# Fitting an antibody to a loop and strand of Protogenin

This site on the fibronectin type-III domain of human Protogenin poses a mixed chemical problem. A polar loop runs into a strand with exposed hydrophobic side chains, and charges of both signs lie nearby. An antibody has to cover the greasy surface while compensating polar groups for the water they lose.

The target sequence is: APKSPELHLEPLNCTTISVRWQQDVEDTAAIQGYKLYYKEEGQQENGPIFLDTKDLLYTLSGLDPRRKYHVRLLAYNNIDDGYQADQTVSTPGCVSVRDR

The starting antibody Fv is: VH: EVQLVESGGGLVQPGGSLRLSCAASGFTFHHFSMNWVRQAPGKGLEWVGEIRSKGFGGTTHYAESVKGRFTISRDDSKNSLYLQMNSLKTEDTAVYYCARAYGVYPTSGGSAYSLDPWGQGTTVTVSS VL: DIVMTQTPLSLSVTPGQPASISCKSSQSFSEKYAKFYLNWVLQKPGQSPQRLIYETSRRASGVPDRFSGSGSGTDFTLKISRVEAEDVGVYYCMQSLGPVTFGQGTKLEIK

Binder residues are marked HC for heavy chain or LC for light chain, and numbering is sequential along each chain. All structures here are predictions, and every effect on binding is computed from them rather than measured. Each candidate is built on, and compared with, the best design so far, called the template.

## The heavy chain along the polar loop

HC G103→A adds a methyl group in CDR-H3, where the glycine makes a backbone hydrogen bond with the main chain of target G47. The substitution is expected to reduce affinity sharply. No reliable binding pose emerges, which suggests that this close approach needs glycine's small size or flexibility.

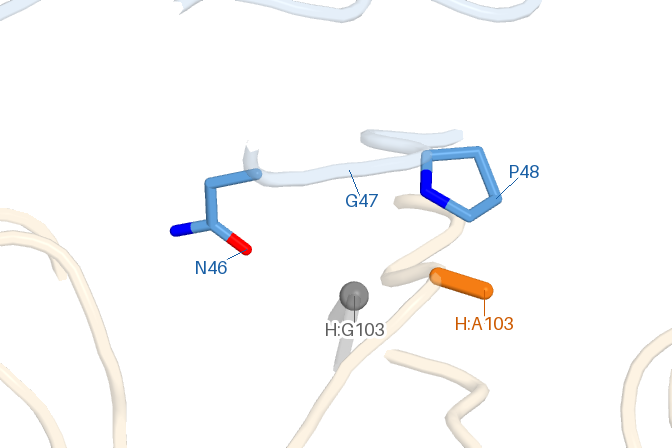
HC G103→A is overlaid on the template's pose, with the old residue in gray, the new one in orange and target N46, G47 and P48 in blue. Each close-up shows one of several predicted models, with close polar atoms joined by dashes; a bond that most other predictions lack is treated as absent in the text.

Next door, HC V104→L lengthens a residue whose backbone pairs with that of target P48. This candidate is expected to be a weaker binder. Its contacts are uncertain, but valine branches close to the backbone and may hold an extended conformation better than leucine.

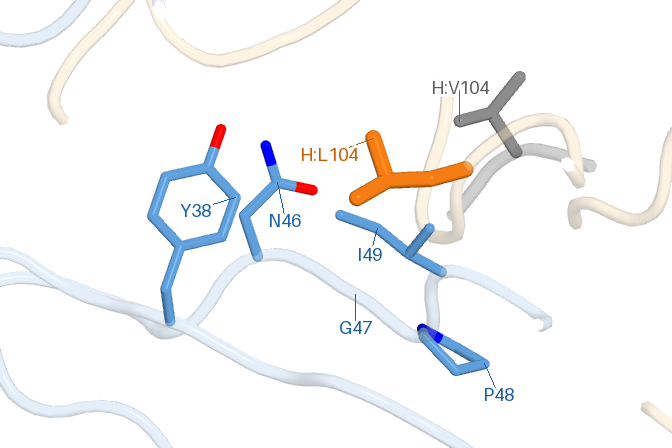
HC V104→L is shown with target Y38 and the stretch from N46 to I49.

HC A101→L enlarges a CDR-H3 residue that only grazes target N46. A much weaker binder is expected, and the model cannot place it with confidence. With so little direct contact to lose, the likelier problem is crowding within the antibody's own loop.

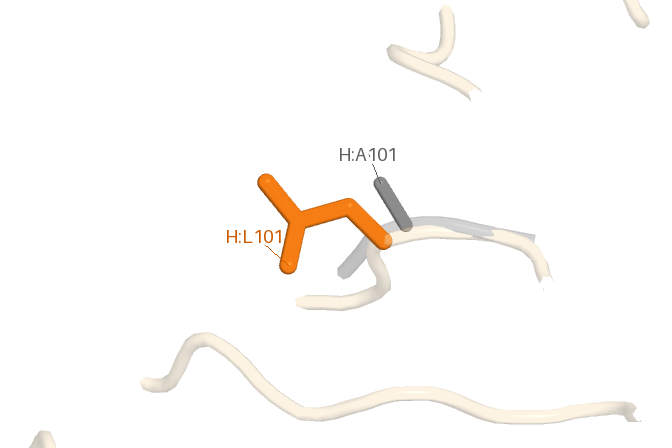
HC A101→L is overlaid on the template's pose, with no target residue close enough to draw.

HC F32→L + HC Y102→Q replaces two aromatic rings. The first, in CDR-H1, rests against target Q44 and N46, while the second brushes target E45, N46 and G47. The pair is expected to reduce affinity greatly and yields no dependable pose. Flat rings may suit this loop's amide groups, though the two effects cannot be separated.

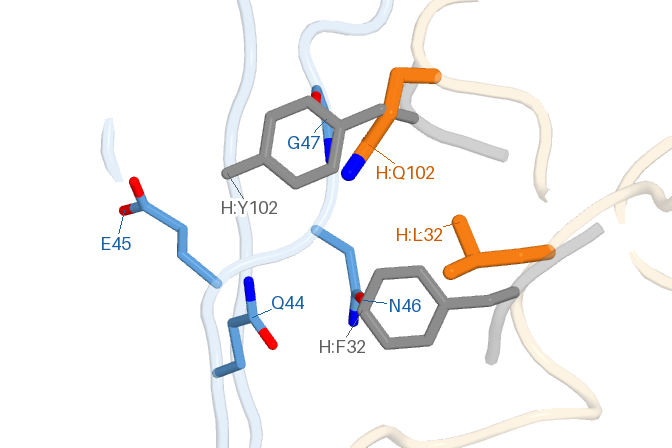
HC F32→L + HC Y102→Q appears beside target Q44, E45, N46 and G47.

## CDR-H3 and the flanking H1 and L1 loops

HC G103→N + LC K35→T changes the glycine paired with target G47 and a CDR-L1 lysine that hydrogen-bonds to the backbone of target N78. The result is expected to be a far weaker binder, with its placement unresolved. Asparagine may crowd the target loop, threonine may be too short to reach its partner, or both.

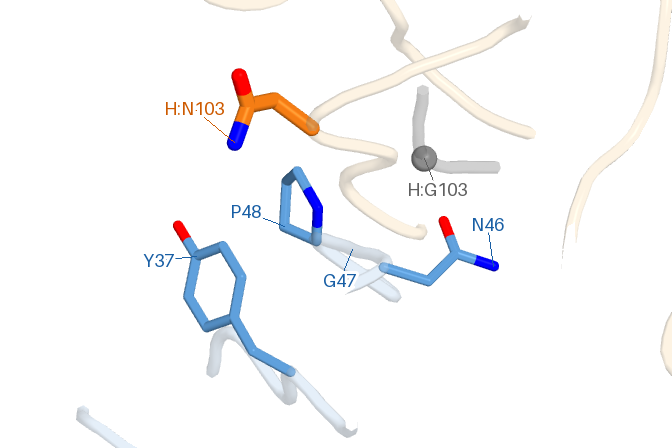
HC G103→N is laid onto the template's pose near target Y37, N46, G47 and P48.

In HC H30→Y + HC Y102→N, the outgoing histidine lies against target D64 and hydrogen-bonds to it, while the outgoing tyrosine skims target E45 to G47. These substitutions are expected to reduce affinity steeply. No trustworthy contacts can be read, but either a disrupted bond to the aspartate or the missing CDR-H3 ring could be responsible.

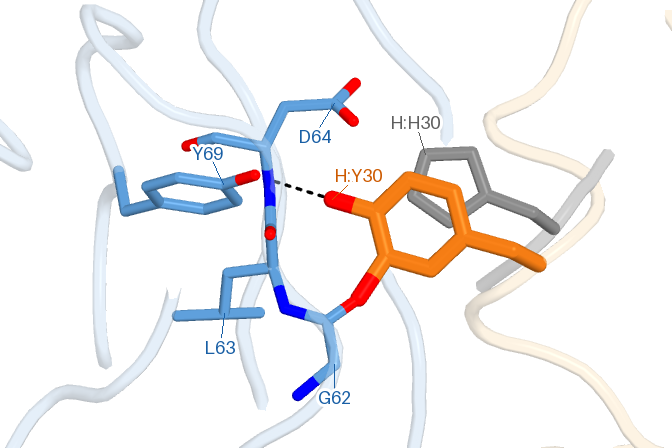
HC H30→Y is shown among target G62, L63, D64 and Y69.

HC Y102→R + LC K32→S puts a positive charge beside that same target loop and removes one from CDR-L1, where the lysine lightly touches target Q32. This candidate is expected to be a much weaker binder and has no settled pose. Every replacement of HC Y102 has come with another substitution, so a role for its ring in shaping CDR-H3 is plausible but unproven.

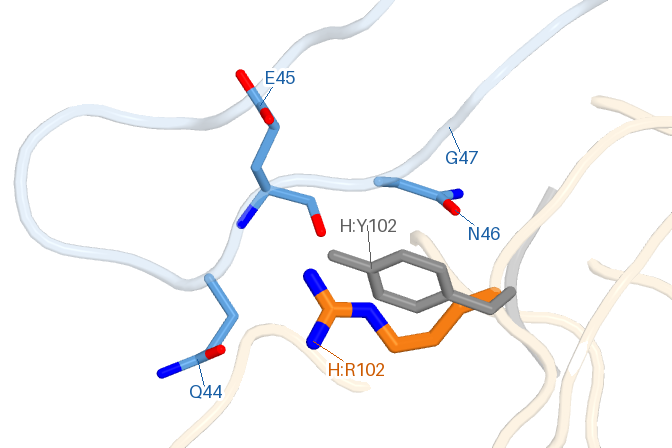
HC Y102→R is superimposed on the template's pose alongside target Q44 to G47.

LC K32→E, on its own, reverses the charge of the lysine next to target Q32. It is expected to reduce affinity greatly, leaving the binding geometry unclear. Target D52 is in the neighborhood, so this edge of the site may prefer a positive side chain.

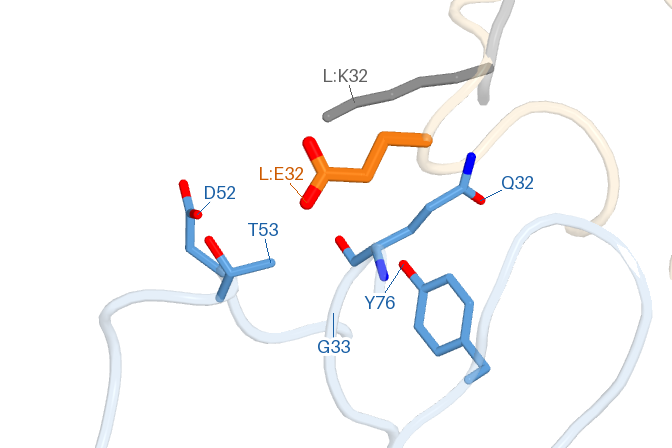
LC K32→E is laid onto the template's pose near target Q32, D52 and Y76.

## CDR-L2 and the charged patch

LC R58→K changes an arginine that forms a salt bridge with target D81 while sitting near the like charge of target K35. The substitution is expected to enhance affinity, and this candidate becomes the template. Lysine keeps both relationships, and its smaller charged group perhaps fits between them more easily. Elsewhere, HC V104 gains contact with target I49 and HC P106 loses contact with target F50, so the cause may not be local.

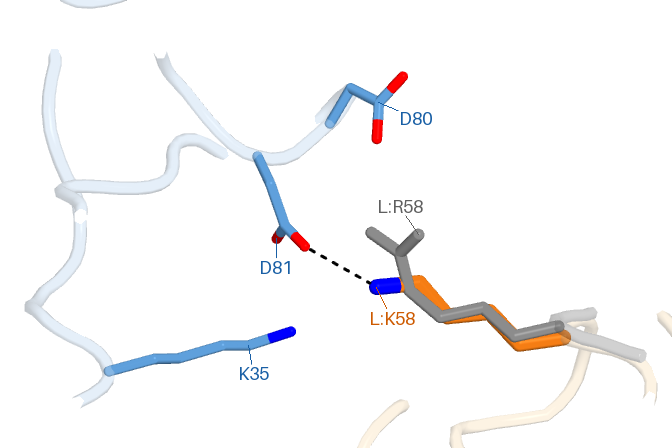
LC R58→K is shown with target K35, D80 and D81.

LC T56→I puts a larger, nonpolar side chain at a position with no consistent target contact. The candidate is expected to be a far weaker binder, and no convincing pose is found. Interface contacts do not explain this result.

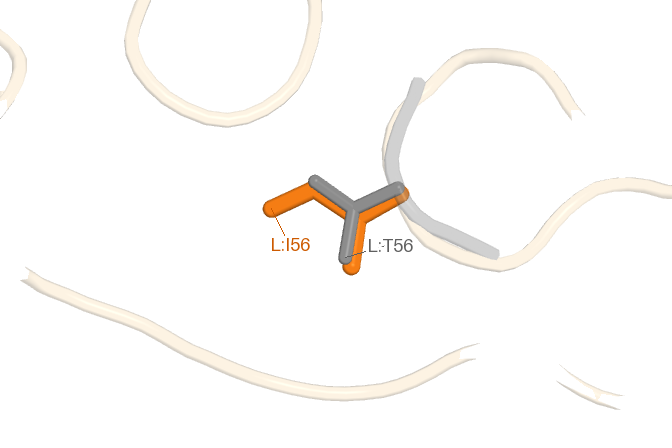
LC T56→I is overlaid on the template's pose, with no target residue within drawing range.

## CDR-H1 beside target Q43

HC T28→S trims a methyl group from a threonine that hydrogen-bonds to target Q43. This is expected to reduce affinity sharply, with no reliable pose to inspect. Since serine keeps the hydroxyl, that group alone is apparently not enough.

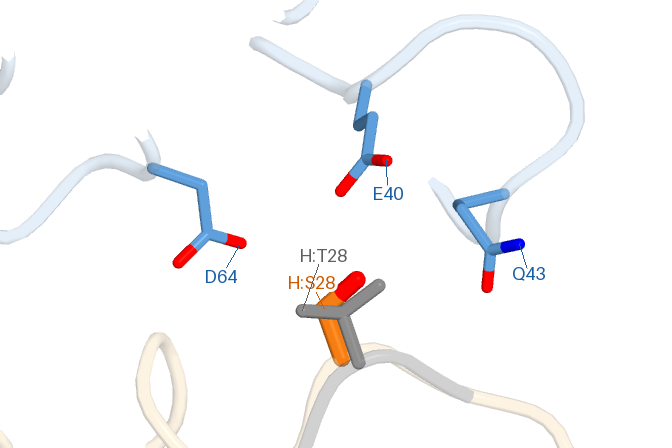
HC T28→S is superimposed on the template's pose near target E40, Q43 and D64.

HC T28→N offers target Q43 an amide in place of the same hydroxyl. A much weaker binder is expected, and its contacts remain undetermined. Asparagine can also form hydrogen bonds, which suggests that threonine's branched shape matters more than its polarity.

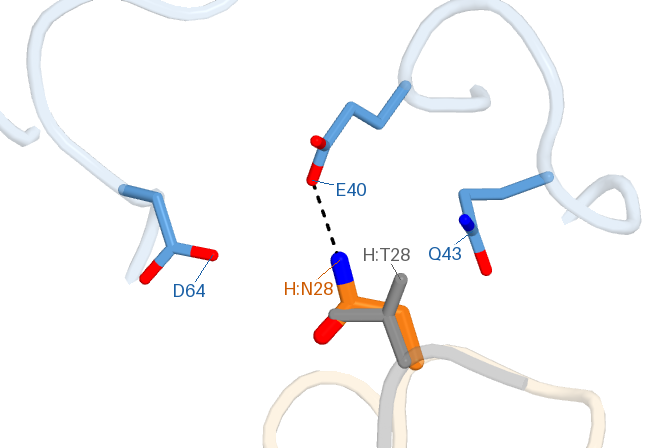
HC T28→N appears with target E40, Q43 and D64.

HC T28→V + LC S96→G swaps the hydroxyl bonded to target Q43 for a methyl and removes a CDR-L3 side chain that has no persistent target contact. The pair is expected to enhance affinity greatly, and both substitutions enter the template.

The valine now nestles against target Q43. New hydrogen bonds link the HC G103 backbone to target N46 and LC K32 to the backbone of target Q32. Meanwhile, HC V104 loses its backbone bonds to target P48 and F50 and its contact with target I49. Valine preserves the branched shape that serine and asparagine lack, which fits all three results at this position. However, the new glycine may also help by letting the loops resettle, so neither substitution can take sole credit.

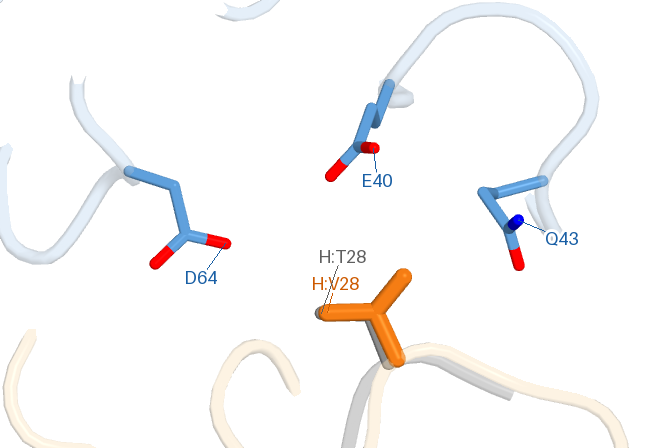
HC T28→V is shown beside target E40, Q43 and D64.

## Around target F50 and K35

LC Y37→F removes the hydroxyl from a CDR-L1 ring that lies against target F50. This candidate is expected to be a stronger binder and takes over as the template. The ring contact survives, and HC V104 regains its backbone bonds to target P48 and F50 along with its packing against target I49. A less polar ring may sit more comfortably here, allowing CDR-H3 to line up with the strand.

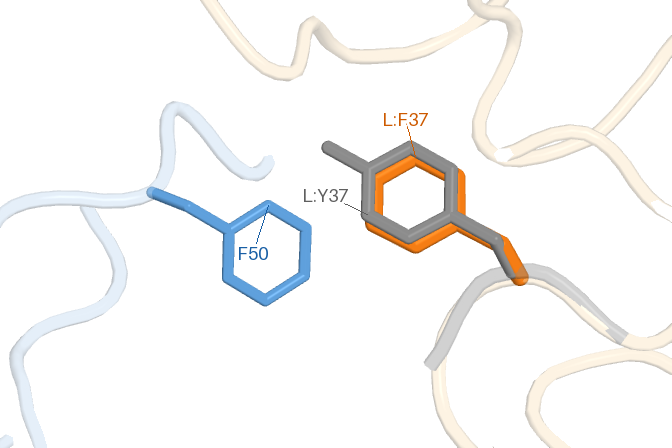
LC Y37→F is shown next to target F50.

HC G103→F + LC E55→K replaces the glycine whose backbone now bonds to target N46, along with a glutamate that forms a salt bridge with target K35 near the like charge of target D81. The combination is expected to reduce affinity severely and gives no credible pose, so the template stays. A ring probably cannot fit where even alanine is disfavored, and the charge reversal may add repulsion from target K35.

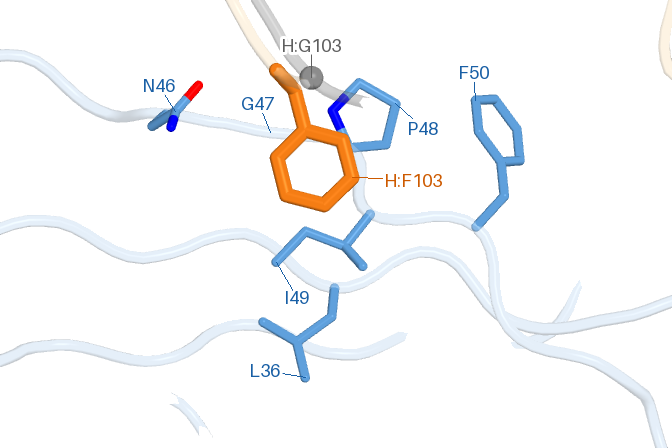
HC G103→F is laid onto the template's pose near target L36 and N46 to F50.

## The whole interface

The best design overall carries HC T28→V + LC Y37→F + LC R58→K + LC S96→G and is expected to be a much stronger binder than the starting antibody.

Its sequence is: VH: EVQLVESGGGLVQPGGSLRLSCAASGFVFHHFSMNWVRQAPGKGLEWVGEIRSKGFGGTTHYAESVKGRFTISRDDSKNSLYLQMNSLKTEDTAVYYCARAYGVYPTSGGSAYSLDPWGQGTTVTVSS VL: DIVMTQTPLSLSVTPGQPASISCKSSQSFSEKYAKFFLNWVLQKPGQSPQRLIYETSKRASGVPDRFSGSGSGTDFTLKISRVEAEDVGVYYCMQGLGPVTFGQGTKLEIK

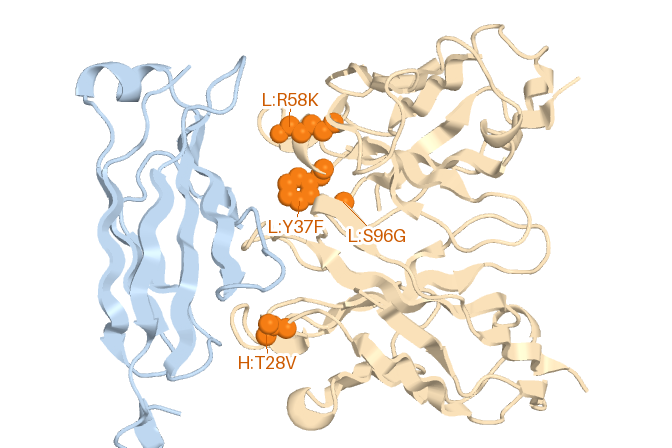
The whole complex shows the target in pale blue and the binder in pale orange, with side chains that differ from the start as orange spheres.

At the center of the site, the predictions favor a CDR-H3 that brings its backbone close to target N46 through F50, with alanine at HC 101, glycine at HC 103 and valine at HC 104. Aromatic side chains gather around target F50: HC Y113, LC Y33, LC F36 and LC F37, the last preferred over tyrosine.

In CDR-H1, the favored design has a compact, branched residue at HC 28 against target Q43 and the HC F32 ring over the polar loop. HC H30 hydrogen-bonds to target D64, and HC H31 to target Y38, N46 and Y69. The light chain supplies matching charges, with LC E55 facing target K35 and LC K58 facing target D81, while lysines at LC 32 and LC 35 reach the target's backbone.

The predictions argue against extra bulk at HC 101, 103 or 104, serine or asparagine at HC 28, glutamate at LC 32 and isoleucine at LC 56. Less directly, they caution against removing the rings at HC 32 and HC 102. They favor small adjustments of shape and polarity that leave the close backbone fit and the charge pairs in place.